The target was a VapC9 PIN-like domain-containing protein from Archaea.

Target sequence: MSDEASEGETRPVVALDASALMAPVEANVRLFEELDRLLGSYDPVVPSAVLEELDGIGSGAGKAATAASVGADLAERAETVDVEGAYADDALVDLARSGRVAYVVTLDRPLVERVLDADTPVICLRGRDTLTVTDP

Starting minibinder sequence: GVENMTLEEAIEKGYEIYKELYEKFKDDPEKREELEENYSPFVPLLEVGYLTAKSFFRHLRRLGQ

Predicted complex (target, then binder):
């Protein structure tokens, strides 16, 4: 393993799940400031299945619907990526398994474990409203 | 326009919209409670730039639909 990899020219690709995009409303998480603090520069991506999930939640009612609607707006800061035939969680795990992303951001504990099993670090909740990196 | 609105102006206008919705739901205390709960995160999100004035008003108005 070598740190001569061109990290100064390479921005890690970071996948966001629905829970991460909903966290600013639901958990008072400053998502992008926390990612800036942890990573410096990065390229955020969102699988299209996650956008579909947010749309479904956002058509409902209550705080979760508001969180999903705002989360869909926040997803505009990320590039949308297609992952063939997958539900949202499966799309994120497939991105991790294929090495297409350096991190997955999620507050969903079952998804954390699946991403770690794919040998990919996870950015997840620490305490009430901050994020941390958990290595596989 | 909205894109040039100051933060203070956006907060004031958003509160006017909130009050209109609150009066619209005067006979529906469950809807009033839901409105309050959904409104509460908007000003902090506007202050940190996660909402623009335009998106803040759009999300707020959707609570009345």
């Amino acid at each position: 393993m070598s740190d001569e990899a061109s990290e100064g020219e390479t921005r890690p690709v970071v996948a966001l799940d629905a829970s991460a995009l909903m966290a600013p409303v639901e958990a008072n998480v400053r998502l992008f400031e926390e990612l800036d603090r942890l990573l410096g520069s990065y390229d955020p991506v969102v699988p299209s299945a996650v956008l579909e999930e947010l749309d479904g939640i956002g058509s409902g009612a209550g705080k979760a619907a508001t969180a999903a609607s705002v989360g869909a707006d926040l997803a505009e800061r990320a590039e949308t990526v297609d992952v063939e035939g997958a539900y949202a969680d499966d799309a994120l795990v497939d991105l991790a398994r294929s090495g297409r992303v350096a991190y997955v951001v999620t507050l969903d504990r079952p998804l954390v474990e699946r991403v770690l099993d794919a040998d990919t670090p996870v950015i997840c909740l620490r305490g009430r409203d901050t994020l941390t990196v958990t290595d596989p | 326009g909205v894109e040039n609105m100051t933060l203070e102006e956006a907060i004031e206008k958003g509160y006017e919209i909130y009050k209109e919705l609150y009066e619209k739901f005067k006979d529906d205390p469950e809807k009033r409670e839901e409105l309050e709960e959904n409104y509460s995160p908007f000003v902090p999100l506007l202050e940190v730039g996660y909402l623009t004035a335009k998106s803040f008003f759009r999300h707020l108005r959707r609570l009345g639909q």

All structures were generated computationally, and all effects on binding were predicted from them rather than measured.

The first candidate carried P44E, at a site in binder helix 2 where the proline made no consistent contact with the target. The mutation was predicted to impair binding and was not kept. The glutamate found no steady partner either, while binder N38 lost its hydrogen bond to target T66 and binder L45 no longer rested against target P24. Removing the proline may have altered the shape of the helix.

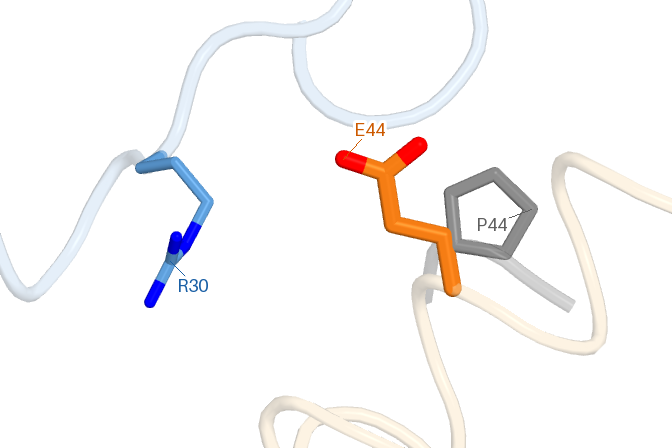
P44E is shown near target R30, with the old side chain gray, the new one orange and the target residue blue. The close-ups each come from a single predicted structure, whose polar contacts are dashed; the text goes by what most predictions agree on, which may be fewer bonds.

Y50W changed a binder loop tyrosine that lay against target P24, R30, F32, E33 and L74, hydrogen-bonding to E33 and to the backbone of L31 and F32. It was predicted to be strongly deleterious, and the binder could no longer be placed reliably. Tryptophan is bulkier and lacks the hydroxyl, so it probably could not reproduce those bonds.

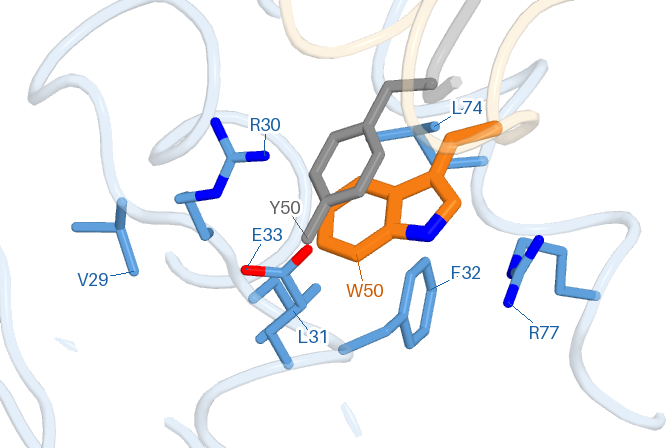
Y50W is shown among target R30, L31, F32, E33, L74 and R77.

E34L+N38I+L45Y+R62A was also made on the starting design. In binder helix 2, E34 had hydrogen-bonded to the backbone of target G62, N38 had bonded to target T66, and L45 had touched target P24; in helix 3, R62 had bonded to target S69. Binding was predicted to diminish sharply. No reliable binding mode emerged, perhaps because polar contacts were removed or tyrosine crowded target P24.

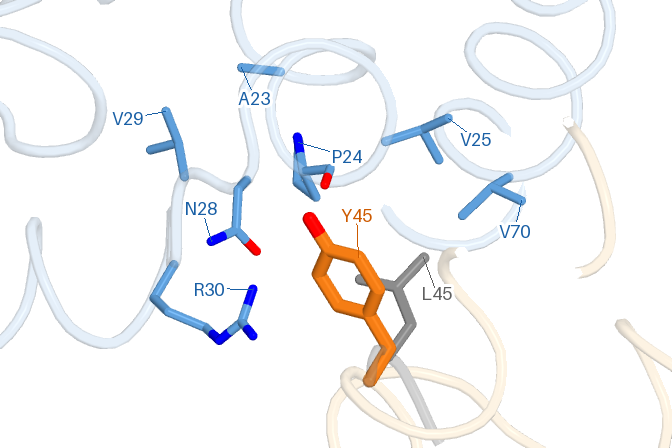
L45Y is overlaid on the earlier design's pose, near target P24, V25, N28, R30 and V70.

N38Q+R58N altered the binder's hydrogen-bond partner for target T66 and the helix 3 arginine that formed a salt bridge with target D73. The pair was predicted to be very harmful. Binder Q38 only grazed target G62 and T66, binder N58 had no lasting contact, and binder L45 came away from target P24. A short, neutral asparagine cannot replace the salt bridge, which plausibly contributed.

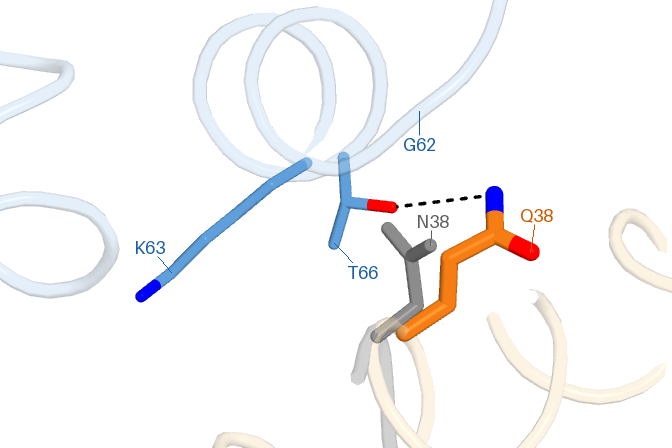
N38Q is shown with target G62, K63 and T66.

In P41I+L51E, the helix 2 proline being replaced had leaned on target V25, and the loop leucine on target V70. This candidate was predicted to impair binding severely, and its position on the target was uncertain. A carboxylate beside a nonpolar valine may have been costly, although the effect of P41I could not be separated.

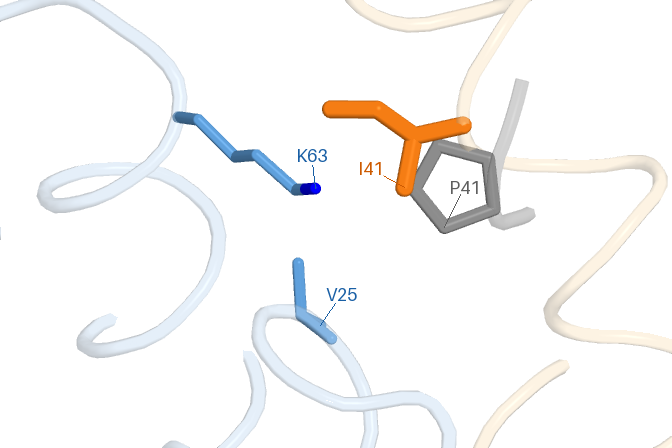
P41I is shown with target V25 and K63.

V48T+R62Q replaced a helix 2 valine that touched target R30 and the helix 3 arginine that hydrogen-bonded to target S69. Together the mutations were predicted to be highly deleterious, and the starting sequence remained the working design. Binder T48 only brushed target R30 and E33, binder Q62 scarcely reached target S69, and binder L51 lost its packing against target V70. Glutamine may have been too short to hold the hydrogen bond.

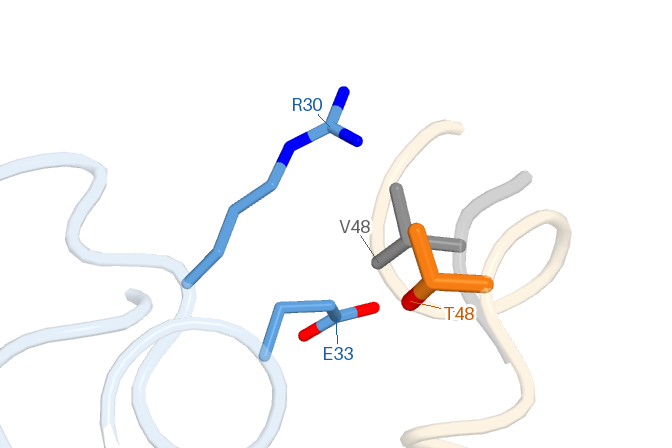
V48T is shown with target R30 and E33.

The next candidate was N38Q+G49Q+Y50K+S55K. Binder N38 had bonded to target T66, the backbone of loop residue G49 to target R77, and Y50 to the target's L31–E33 segment; S55 in binder helix 3 had only skimmed target D73. The set was predicted to diminish binding greatly and gave no dependable complex. Losing the flexible glycine, or adding lysine near target R30 and R77, could have disrupted the loop.

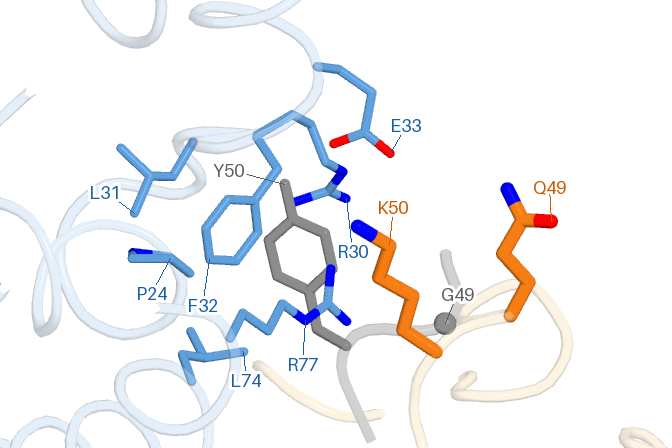
Y50K and G49Q are overlaid on the earlier design's pose, near target R30, L31, F32, E33 and R77.

P41R+L45I+V48A+Y50E changed the helix 2 residues that met target V25, P24 and R30, respectively, along with the loop tyrosine bound to target L31–E33. The combination was predicted to improve binding and became the working design. Binder R41 hydrogen-bonded to the backbone of target V25 and E26 and lay along V25 and N28, despite the nearby positive charge of target K63. Binder I45 still covered target P24, and A48 touched target E33. Binder E50 rested on target F32 and bonded to the backbone of F32 and E33.

Elsewhere, binder E37 gained a salt bridge with target K63 and binder F42 reached target V25 and V70, while binder N38 lost its bond to target T66. Arginine can donate hydrogen bonds to backbone carbonyls and glutamate can accept them from backbone amides, so gripping the target's main chain may explain the gain. No mutation was tested alone.

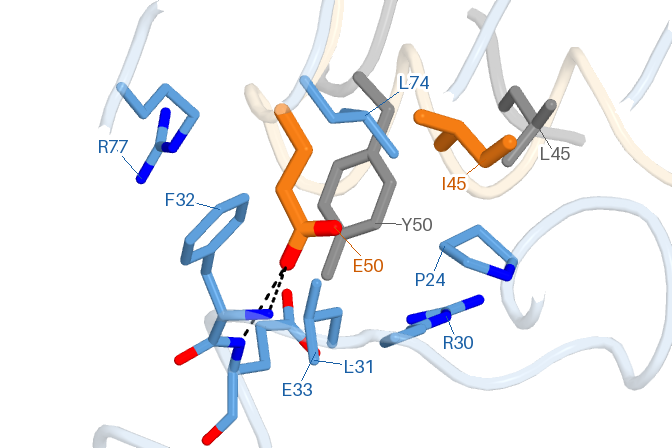
Y50E and L45I are shown with target P24, R30, L31, F32, E33, L74 and R77.

P44R+G49E+E50V+H59R was built on this new background. Binder P44 had lightly touched target N28 and R30, G49 had bonded to target R77, and E50 to the target backbone. H59 in binder helix 3 had packed against target S69 and V70 and hydrogen-bonded to D73. The candidate was predicted to be very harmful and could not be positioned with confidence. One possible cause was that a valine side chain cannot make the hydrogen bonds of E50.

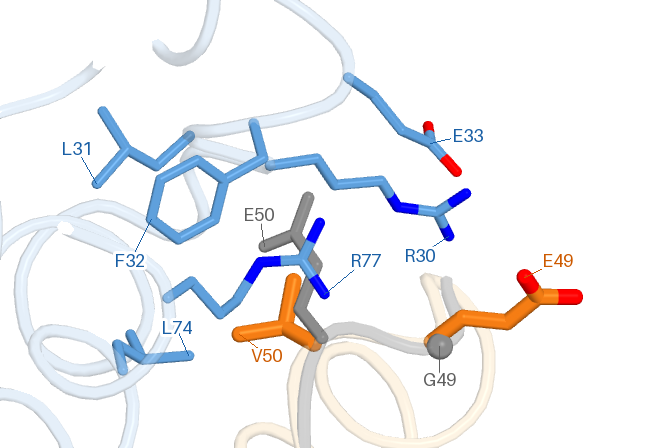
E50V and G49E are overlaid on the earlier design's pose, near target R30, F32, E33 and R77.

R41Q+H59L removed the arginine bonded to the backbone of target V25 and E26 and the histidine bonded to target D73. It was predicted to impair binding strongly. Binder Q41 hardly met target V25, while L59 kept the packing on target S69 and V70 without the hydrogen bond. Binder E50 gained contacts with target R30 and L31, but binder E37 lost its salt bridge to target K63. The lost polar interactions probably outweighed the gains.

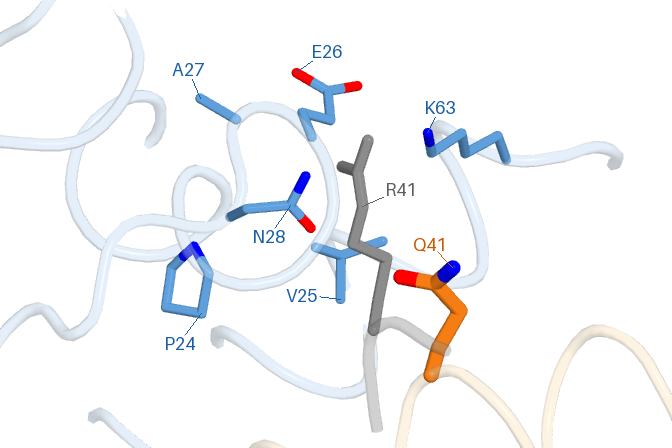
R41Q is shown with target P24, V25, E26, A27, N28 and K63.

G1S changed the binder's N-terminal residue, which had no regular contact with the target. It was predicted to be neutral and was not carried forward. Serine made no steady contact either, which likely explains the lack of effect.

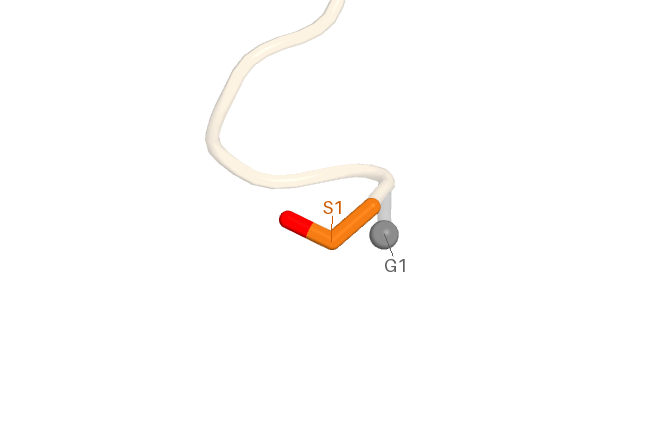
G1S is shown with no target residue close enough to be drawn.

N38L replaced a helix 2 asparagine that, in the working design, only grazed target V25 and T66. This mutation was predicted to boost binding and was retained. Leucine packed against target T66, and binder E37 added packing against target K63. With the asparagine's hydrogen bond already gone, a nonpolar side chain probably made better use of the threonine's methyl group. Isoleucine had been tried here only with other mutations, on a background that still had that bond.

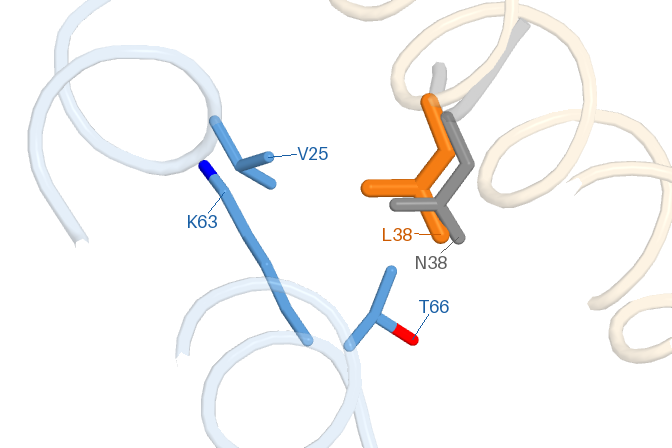
N38L is shown with target V25, K63 and T66.

G49Y replaced the loop glycine whose backbone hydrogen-bonded to target R77. The change was predicted to be strongly deleterious. That bond survived, binder A48 gained contact with target R30, and binder R41 lost contact with target N28. These small shifts did not explain the size of the effect; the loop may need a backbone conformation that glycine adopts most easily.

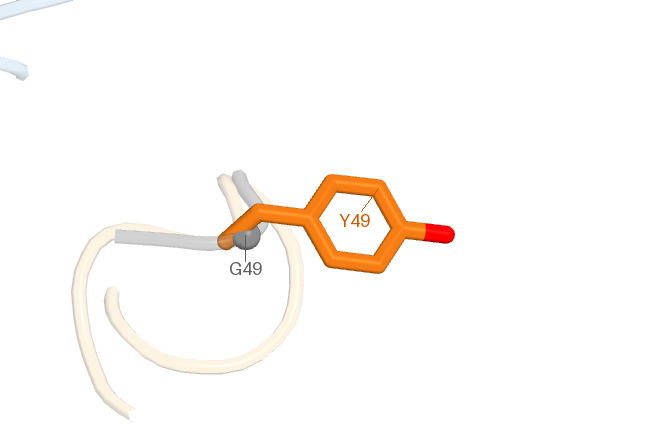
G49Y is shown with no target residue near enough to be drawn.

In F42H+E50S, the helix 2 phenylalanine had rested on target T66, and the loop glutamate had held the backbone of target F32 and E33. Binding was predicted to diminish markedly, with no trustworthy placement of the binder. Serine may have been too short to reach that backbone, or histidine too polar to replace phenylalanine.

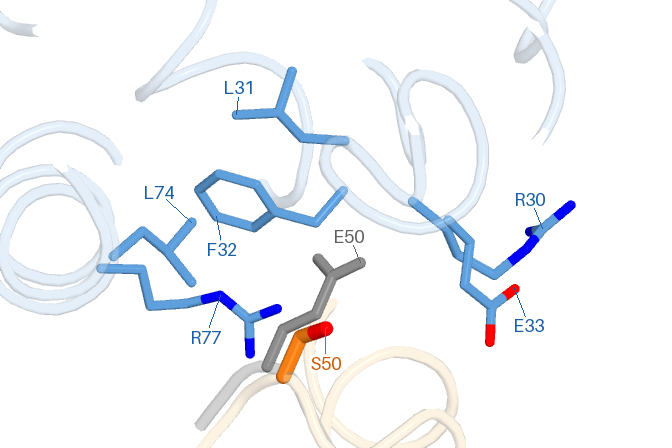
E50S is overlaid on the earlier design's pose, near target R30, L31, F32 and E33.

L38N+R41P+I45L+H59Y restored the starting residues at the helix 2 positions facing target T66, V25 and P24, and changed the histidine that contacted target S69, V70 and D73. It was predicted to be very harmful. Binder Y59 kept those contacts and added a bond to the backbone of target S69. Binder N38 now touched target K63, L45 stayed on target P24, and P41 met target V25 without the arginine's hydrogen bonds. Binder L51 left target V70. The reversions were a likely cause, though tyrosine could also have contributed.

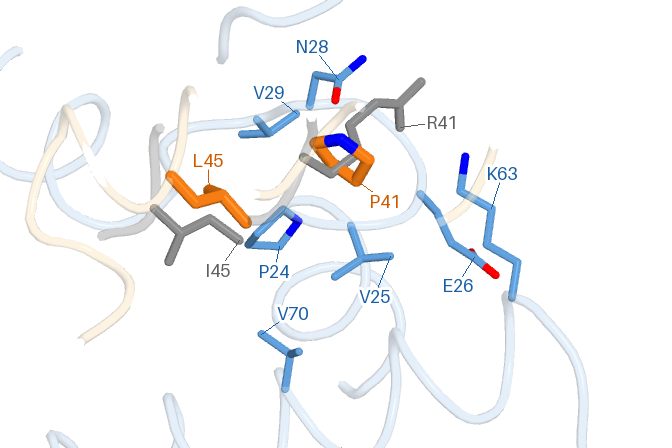
R41P and I45L are shown with target P24, V25, E26, N28, K63 and V70.

L38N+R41P+I45L+H59F paired the same reversions with phenylalanine in place of the histidine bonded to target D73. This candidate, too, was predicted to impair binding greatly. Binder F59 lay against target S69, V70 and D73 without hydrogen bonding, and the reverted residues made the same contacts as in the previous candidate. A large loss with or without the hydroxyl pointed to the shared reversions, or to the bulk of either ring.

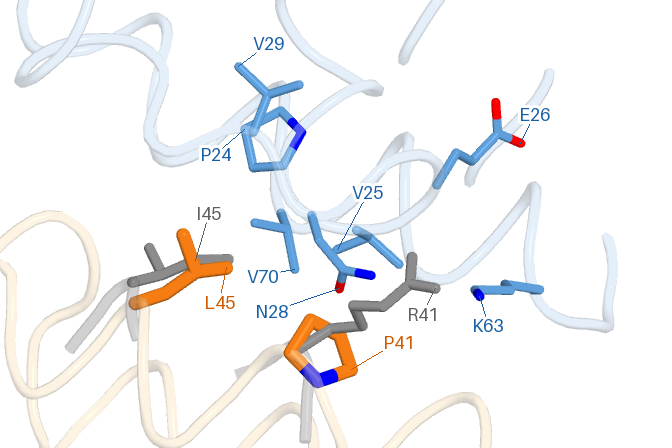
R41P and I45L are shown in this candidate beside target P24, V25, E26, N28, K63 and V70.

E37L+H59Q replaced the helix 2 glutamate that was salt-bridged to target K63 and the helix 3 histidine at target S69, V70 and D73. The pair was predicted to be beneficial and was adopted. Binder L37 packed against target V25 and K63. Binder Q59 preserved the histidine's contacts and added hydrogen bonds to the side chain and backbone of target S69, although binder L51 lost contact with target V70. Better nonpolar coverage, the added bonds, or both may have been responsible.

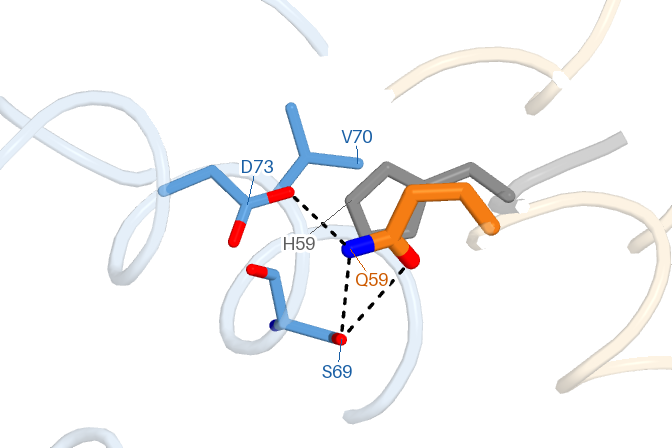
H59Q is shown with target S69, V70 and D73.

The best design overall carried E37L+N38L+P41R+L45I+V48A+Y50E+H59Q. It was predicted to bind far better than the starting design, and its interface was modelled with confidence.

Final sequence: GVENMTLEEAIEKGYEIYKELYEKFKDDPEKREELELLYSRFVPILEAGELTAKSFFRQLRRLGQ

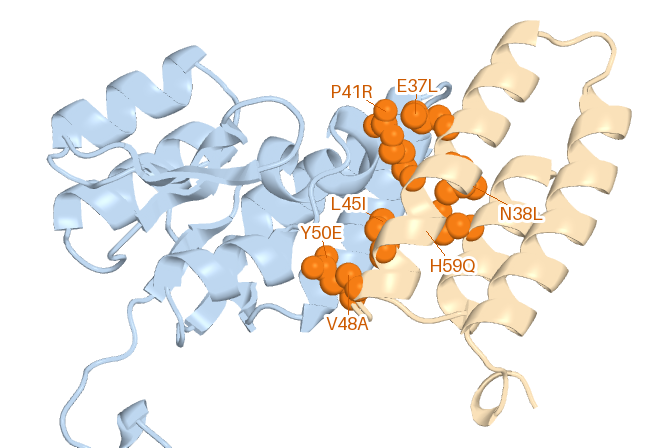
The final complex is shown with the target pale blue, the binder pale orange and the side chains that differ from the start as orange spheres.

Overall, the predictions favored a nonpolar face on binder helix 2, with L37, L38, F42 and I45 covering target P24, V25, K63, T66 and V70. They also favored side chains able to hydrogen-bond to the target backbone: arginine at binder position 41 for target V25 and E26, and glutamate at 50 for target F32 and E33. On helix 3 they favored polar partners for target S69 and D73, supplied by binder S55, R58, Q59 and R62. Salt bridges from binder E33 to target K63 and from binder E47 to target R30 appeared in the final model but were not probed. Of the retained mutations, only N38L was tested alone.

The predictions argued against replacing binder G49, and against tryptophan at 50 or glutamate at 44. Less directly, because these came in combinations, they disfavored lysine, valine or serine at 50, a negative charge at 51, and shorter, uncharged replacements for the arginines at 41, 58 and 62.